The starting design is a 120-residue nanobody set against a HicB-like antitoxin domain protein from Pseudomonadota. Structures and changes in binding are all predicted here, and none has been measured. Numbering runs sequentially along each chain, with no antibody scheme.

Target: MIYPIVIETGSETRAFSVIVPDLPGCFSAGDTFDESVNCAAEAITSWIEEAIENGQNVPFPSSLDQLRAGSEWIGPDWIWGFVAVNPALFDESVERIKITLPRRILARLDRRARKENETRSGMIAKLALTV

Starting binder: QVQLQESGGGLVQPGGSLRLSCAASGSISRHNMMGWYRQTPGNQRELVATITSRGLKYYADSLKGRFTISRENAENTVYLQMNSLKPEDTAIYYCKYQESLSRSGLSKYWGQGTQVTVSS

Co-folded model of the target and the binder:
């Protein structure tokens, strides 16, 4: 799945900013073009993961032509690009797994799960989302 | 840490105007985005408008033309000018502050909310 992005160009004294028109509130920025674009993929992934956790719909990507036709993001200060997203982010199916952990580490995991009112599996999933 | 203080809400008749403000204080990142979301009972928060520290603006499609976001960088304050208000604009309006490249739960800060009521 590929989302169009719009980049406000920067300079040595101005940051580059990235907005994702299809994902309201999705944002990244950087002191260089590369930094701002590299960060956009993580910003999109985080936005989508939060939306799914909250039971919200994830908007489908619009065509570039549709977004440009109605926008004020035209001209030399604006660069349009695309960011690919791993389709696995949208897979909510459950898979049973078998893992082996040192007893000390498992005890820590279970203690944290109890403290946060989570199952063992729930705690593992929660930790994976915060890394 | 970042703290947000909203103001400017209240009761207004249909067709009226309000101007919301949100001041951010604390450790303000050079690369940030501030904005306004709104929520009615039983519904999820929806985006109204955002503005980056450089001034790049984004509006929800349904609100274009009636609402204007602006920012005073010297005071880290954002404003939402709401014109031609309708009863369906009645909601709690929340200010949000977000830093670049962070998981939404770690670098995302919300204000306490300010009530906007448009009564016919």
């Amino acid at each position: 799945m590929i989302y169009p992005i719009v980049i406000e160009t920067g300079s040595e004294t101005r940051a580059f900013s990235v907005i994702v028109p299809d994902l309201p509130g999705c944002f990244s920025a950087g002191d260089t073009f590369d930094e701002s674009v590299n960060c956009a993929a993580e910003a999109i992934t985080s936005w989508i993961e939060e939306a799914i956790e909250n039971g919200q719909n994830v908007p489908f990507p619009s065509s570039l032509d549709q977004l440009r036709a109605g926008s004020e993001w035209i001209g030399p200060d604006w660069i349009w690009g695309f960011v690919a997203v791993n389709p696995a982010l949208f897979d909510e199916s459950v898979e049973r797994i078998k893992i082996t952990l040192p007893r000390r580490i498992l005890a820590r995991l279970d203690r944290r799960a109890r403290k946060e009112n989570e199952t063992r599996s729930g705690m593992i999933a929660k930790l994976a989302l915060t890394v | 840490q970042v703290q947000l203080q909203e103001s400017g809400g209240g009761l207004v008749q249909p067709g009226g105007s309000l101007r919301l403000s949100c001041a951010a204080s604390g450790s303000i990142s050079r690369h940030n985005m501030m904005g306004w979301y709104r929520q009615t009972p039983g519904n999820q928060r929806e985006l109204v408008a955002t503005i980056t520290s450089r001034g790049l603006k984004y509006y929800a499609d349904s609100l274009k033309g009636r609402f204007t976001i602006s920012r005073e960088n010297a005071e880290n304050t954002v404003y939402l000018q709401m014109n031609s208000l309708k009863p369906e604009d009645t909601a709690i309006y929340y200010c949000k502050y977000q830093e670049s490249l962070s998981r939404s739960g770690l670098s995302k800060y919300w204000g306490q909310g300010t009530q906007v009521t448009v009564s016919s």

The binder's CDRs gather around the target's strands. In CDR1, R30 and H31 engage target D31, while M33 lies over target G25 and F27. In CDR2, R54 pairs with target E8, and L56 and Y58 cover a hydrophobic patch around target I19 and W73. CDR3 reaches the helical surface, where L101 meets target E42 and K108 forms a salt bridge with target E50. Framework residues Q44 and L47 rest against target Q56 and P24.

## Candidate 1: R54G

Put simply, R54G in CDR2 is predicted to make this binder stick more tightly. The arginine has a salt bridge with target E8 and hydrogen bonds to the backbone of target T9 and A15, but it also sits close to the like charge of target R14. Glycine gives up those bonds and instead bonds to R14 through its own backbone. Nearby, binder H31 and T52 gain contact with target A15 and S17, and K57 makes a backbone hydrogen bond to target W73. Removing the bulk and repulsion probably lets the loop settle. This becomes the working design.

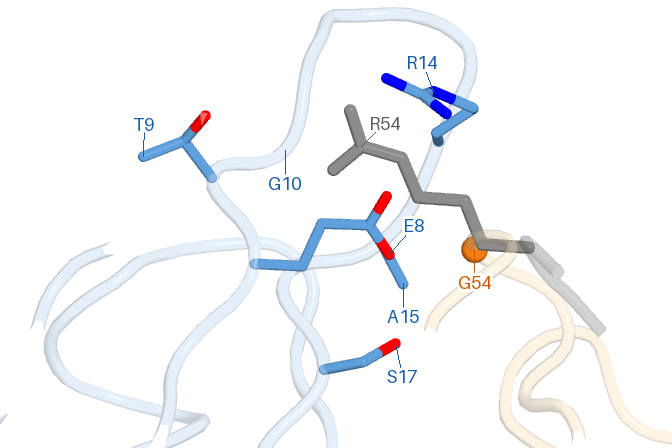
R54G near target E8, R14 and A15, with the old side chain gray, the new one orange and target residues blue. The close-ups each come from a single predicted structure, whose polar contacts are dashed; the description keeps to bonds found in a majority of the models.

## Candidate 2: Y59F and E99G

Carrying Y59F in CDR2 and E99G in CDR3, the binder is expected to bind worse than the working design. Position 59 stays clear of the target, and position 99 only grazes target F27 either way. Small losses appear elsewhere, including binder H31 against target G30 and L56 against target E8. Glycine may loosen CDR3, but the contacts do not identify a cause. Neither edit is kept.

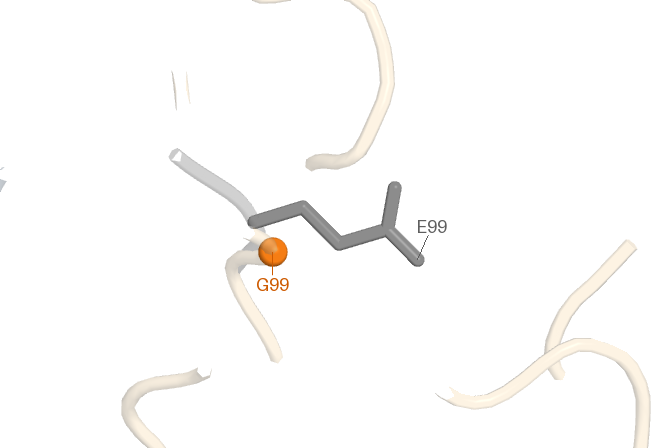
E99G, with no target residue near enough to draw.

## Candidate 3: N32S and S100R

Predicted affinity after N32S in CDR1 and S100R in CDR3 is about unchanged. Position 32 only brushes target F27 with either residue. Arginine at 100 keeps the serine's hydrogen bond to the backbone of target A29 and reaches C39 and E35 on the helix, forming a salt bridge with the latter. It gives up contact with target F27 and S28, however, and binder H31 leaves target A15. Gains and losses may cancel, and the working design stays.

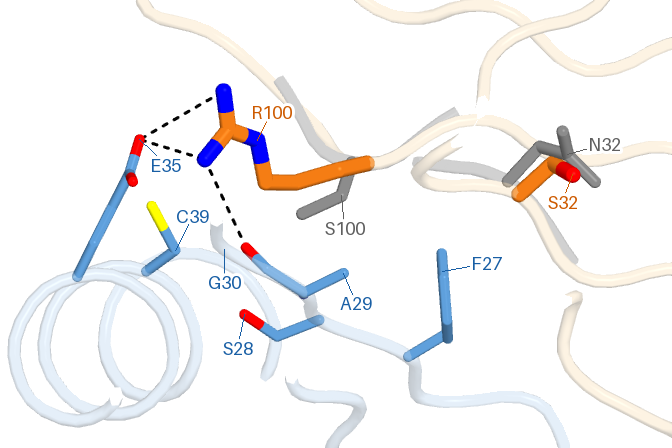
S100R and N32S with target F27, A29, E35 and C39.

## Candidate 4: L56V and S100A

In the model, L56V in CDR2 and S100A leave the binder sticking much as before. Valine still covers target E8, S17, I19 and W78, though the backbone hydrogen bond to E8 goes. Alanine stays against target F27 and A29 without the serine's hydrogen bond. The patch under position 56 seems to accept a smaller aliphatic residue, but neither edit is carried forward.

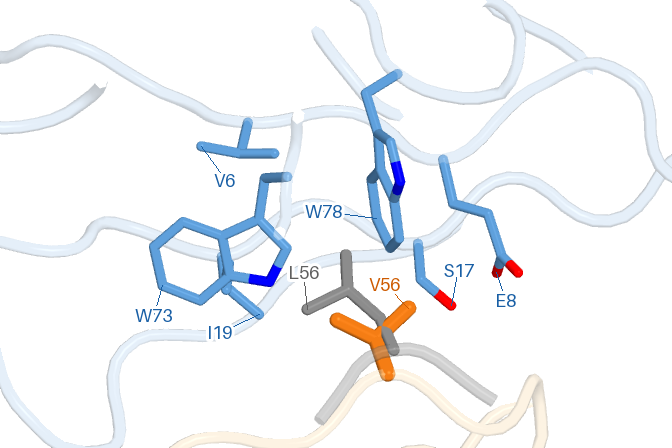
L56V among target E8, S17, I19 and W78.

## Candidate 5: M33F and L106Q

With M33F in CDR1 and L106Q in CDR3, the binder is predicted to bind worse than the working design. Phenylalanine keeps target F27 but loses G25, and glutamine drops the leucine's contact with target V131. CDR2 also slips, with binder T52 leaving target S17 and Y58 no longer nestling against target P21. A rigid ring may fit less well than flexible methionine, though either edit could be responsible. Both are set aside.

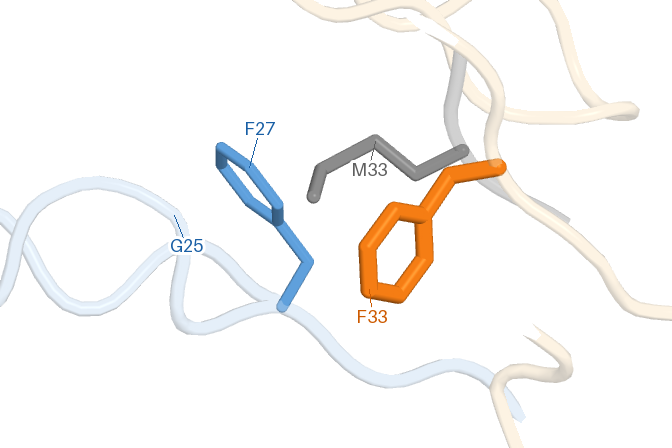
M33F beside target G25 and F27.

## Candidate 6: S100A and R103T

Computed affinity following S100A and R103T, both in CDR3, is essentially the same. Alanine again sits against target F27 and A29, and position 103 has no lasting contact with either side chain. As in candidate 4, the serine's hydrogen bond looks dispensable, as does the backbone bond from binder K57 to target W73, which is lost both times. The working design stands.

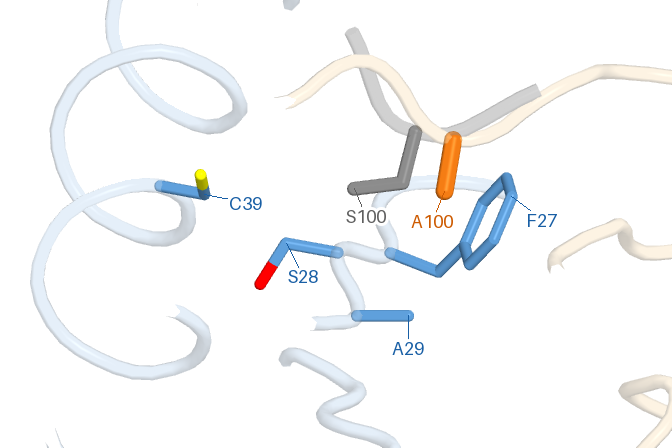
S100A near target F27, S28 and A29.

## Candidate 7: H31K and S100R

H31K in CDR1 together with S100R is predicted to make the binder stick much more tightly. Lysine retains the histidine's contacts with target A15, A29 and G30, and replaces a hydrogen bond to D31 with salt bridges to both D31 and E35. Arginine at 100 leaves the strand and pairs with target E42. In CDR2, binder T52 and the G55 backbone gain hydrogen bonds to target E8.

Long, positive side chains suit this acidic surface. Since S100R brought no net gain in candidate 3, I suspect the lysine matters most, but it is not tested alone and the two may cooperate. Both enter the working design.

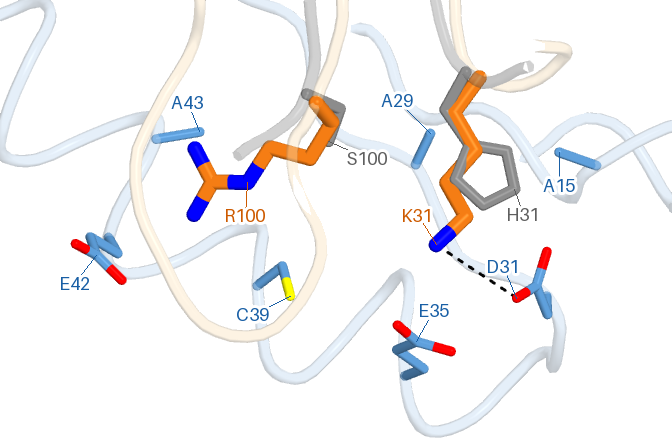
H31K and S100R with target D31, E35 and E42.

## Candidate 8: N32M

Carrying N32M, the binder is expected to bind like the working design. Methionine only skims target F27, as asparagine does, and binder R100 picks up a contact with target C39. The extra hydrophobic length apparently finds little to cover, so the edit is dropped.

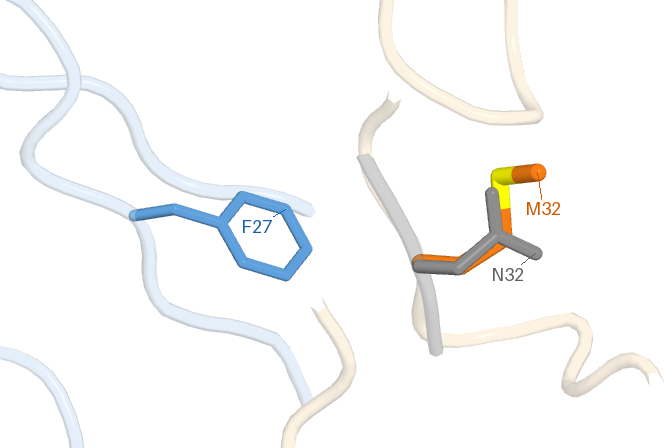
N32M near target F27.

## Candidate 9: G105I

Modelled affinity after G105I in CDR3 is about unchanged. Neither residue makes a sustained contact with the target, so the added side chain has no evident partner. Glycine stays.

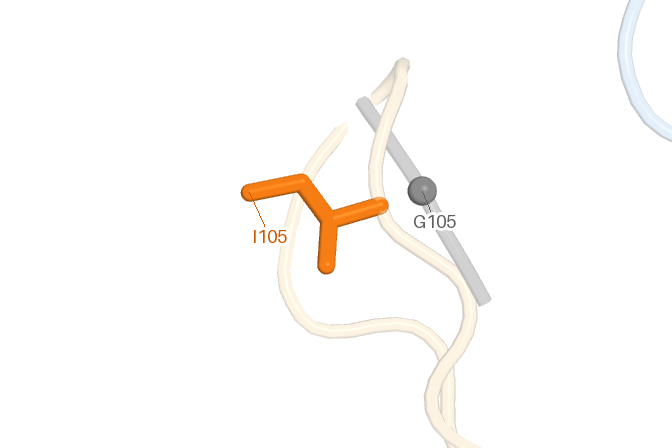
G105I, with no target residue within drawing range.

## Candidate 10: K31W and M33I

Put simply, K31W and M33I are predicted to make the binder stick far less tightly. Tryptophan covers much the same target surface as lysine but cannot form its salt bridges with D31 and E35. Isoleucine holds target F27 and loses G25. Binder R100 takes up E35, yet CDR2 loses hydrogen bonds to target E8 and W73. The missing charge at 31 is a plausible cause, although the isoleucine may contribute. Neither edit is kept.

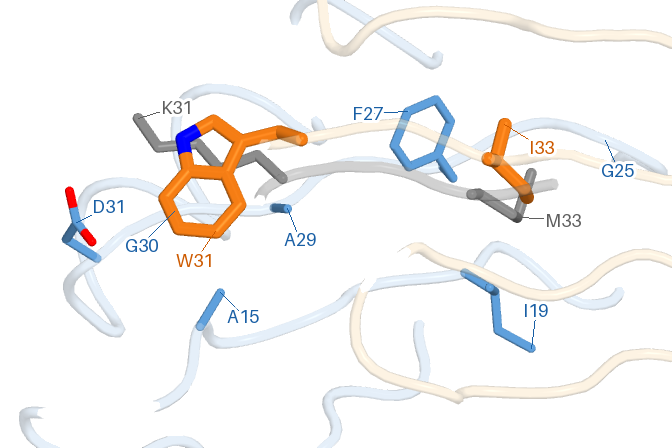
K31W and M33I with target G25, F27, A29 and D31.

## Candidate 11: K57M and Y58I

With K57M and Y58I in CDR2, the binder is expected to bind far worse than the working design. Methionine scarcely reaches target W73, and the backbone hydrogen bond there is gone. Tyrosine spans target I19, P21, P24 and W73 and hydrogen-bonds to the P21 backbone, whereas isoleucine retains only I19 and W73. Binder G55 also loses its bond to target E8. Because the W73 bond has disappeared before at little cost, losing the tyrosine's ring and hydroxyl seems the likelier problem, though the edits are not separated. Both are rejected.

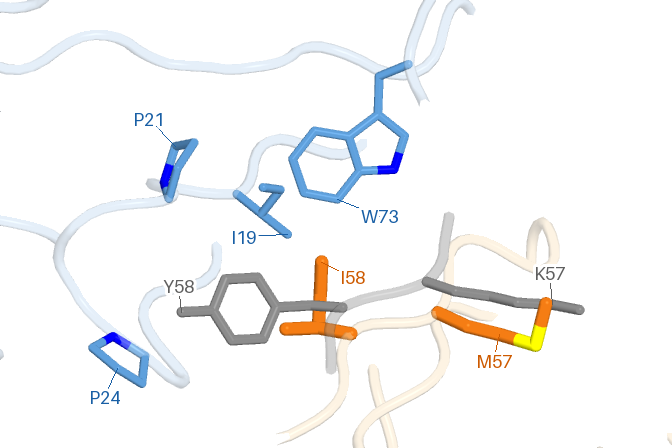
Y58I and K57M with target I19, P21, P24 and W73.

## Candidate 12: R30I and K57R

Predicted affinity following R30I in CDR1 and K57R in CDR2 is higher. Isoleucine remains against target R14 and A15, giving up a hydrogen bond to the R14 backbone and a salt bridge with D31. Arginine at 57 keeps the backbone bond to target W73 and adds a salt bridge with E72. The gain could come from that new pair, from removing another positive charge beside R14, or from both. The two edits join the working design.

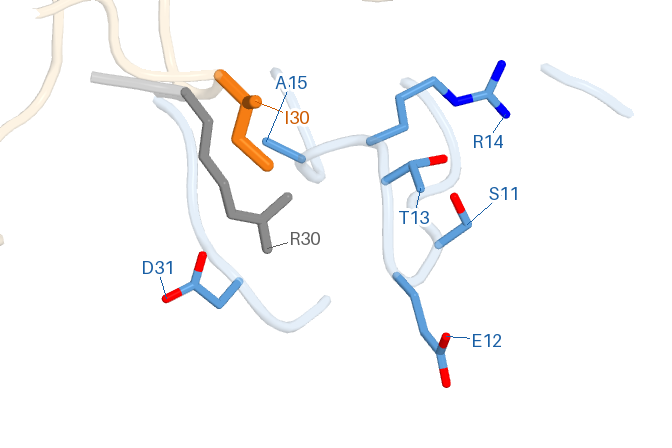
R30I next to target R14, A15 and D31.

## Candidate 13: M33V and S53R

M33V with S53R in CDR2 leaves the modelled binder sticking about as tightly as before. Valine keeps target F27 but not G25. Arginine reaches the backbone of target T13 with a hydrogen bond, where serine has no regular partner. Meanwhile binder I30, K31 and T52 shed some packing, perhaps offsetting that bond. The working design is unchanged.

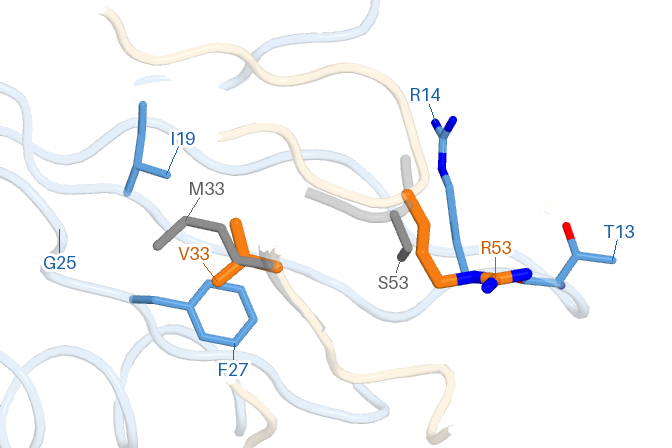
M33V and S53R with target T13, G25 and F27.

## Candidate 14: M33V and L106Y

Carrying M33V and L106Y, the binder is predicted to bind like the working design. Valine again loses target G25. Where leucine only brushes target F27, tyrosine lies against F27 and S28 and hydrogen-bonds to the F27 backbone. The tyrosine may compensate for the valine, but two neutral results with M33V suggest that losing G25 cannot by itself explain candidates 5 and 10. Neither edit is taken up.

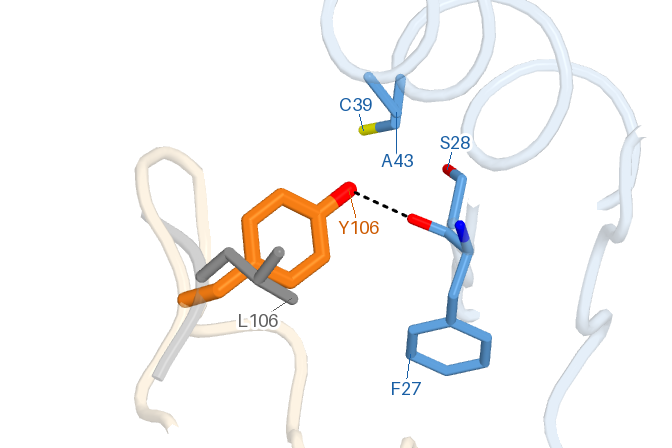
L106Y beside target F27 and S28.

## Candidate 15: G55F

Computed affinity after G55F in CDR2 is much the same. The glycine's backbone hydrogen bond to target E8 is lost, and the ring only glances off target W78. Binder R57 also loses its salt bridge with target E72. The contacts do not explain why this costs so little, and they caution against treating either bond as essential. Glycine is retained.

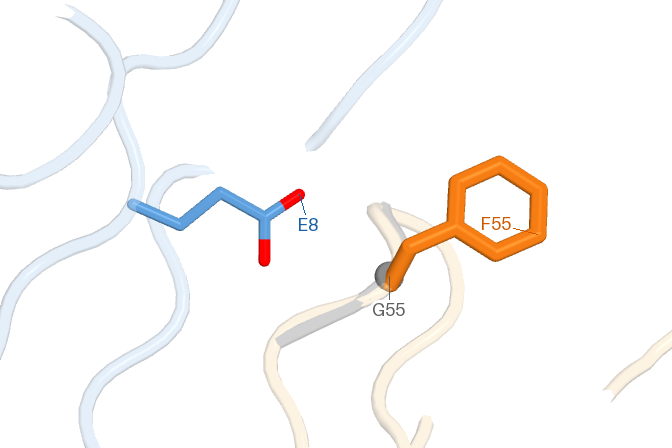
G55F near target E8.

## Candidate 16: Y58P and L106I

Y58P and L106I are predicted to make the binder stick less tightly. Proline, like isoleucine in candidate 11, keeps target I19 and W73 but loses P21, P24 and the hydrogen bond. Isoleucine at 106 settles against target F27, and binder Y59 gains contact with target I19 and the V20 backbone, without making up the difference. This again points toward the tyrosine at 58, although it is never changed alone. Neither edit is kept.

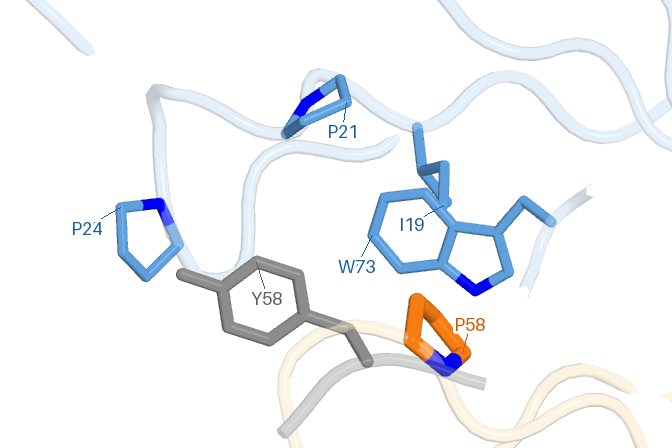
Y58P with target I19, P21, P24 and W73.

## The final design

The best design overall is candidate 12, carrying R30I, H31K, R54G, K57R and S100R. It is predicted to bind far better than the start, and its interface is modelled with confidence.

Final binder: QVQLQESGGGLVQPGGSLRLSCAASGSISIKNMMGWYRQTPGNQRELVATITSGGLRYYADSLKGRFTISRENAENTVYLQMNSLKPEDTAIYYCKYQERLSRSGLSKYWGQGTQVTVSS

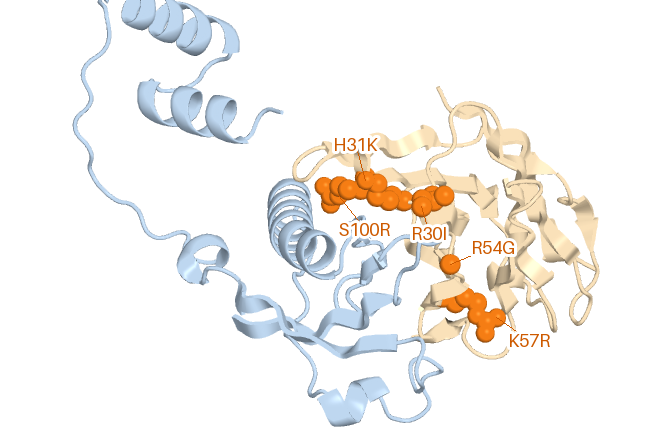
The whole final complex, with the target pale blue, the binder pale orange and side chains that differ from the start as orange spheres.

## What this target wants

The predictions favor a CDR2 that lies close along the target's strands. That means tyrosine at binder position 58 to span target I19, P21, P24 and W73, an aliphatic residue at 56, and glycine rather than arginine at 54, with T52 and the loop backbone bonding to target E8. At 33, methionine covers target F27, and valine appears tolerated.

Around this core, the predictions favor positive charge facing the target's acids: lysine at 31 for D31, arginine at 57 for E72, and the original K108 for E50. Most of that evidence comes from paired edits, and R100 is especially uncertain, since its partners vary and it has no steady contact in the final model.

They argue against positive charge crowding target R14, against trading the charge at 31 for aromatic bulk, and against replacing the tyrosine at 58 with a smaller nonpolar residue. Added hydrophobic bulk at 32, 55 or 105, where it finds little target surface, brings no predicted benefit.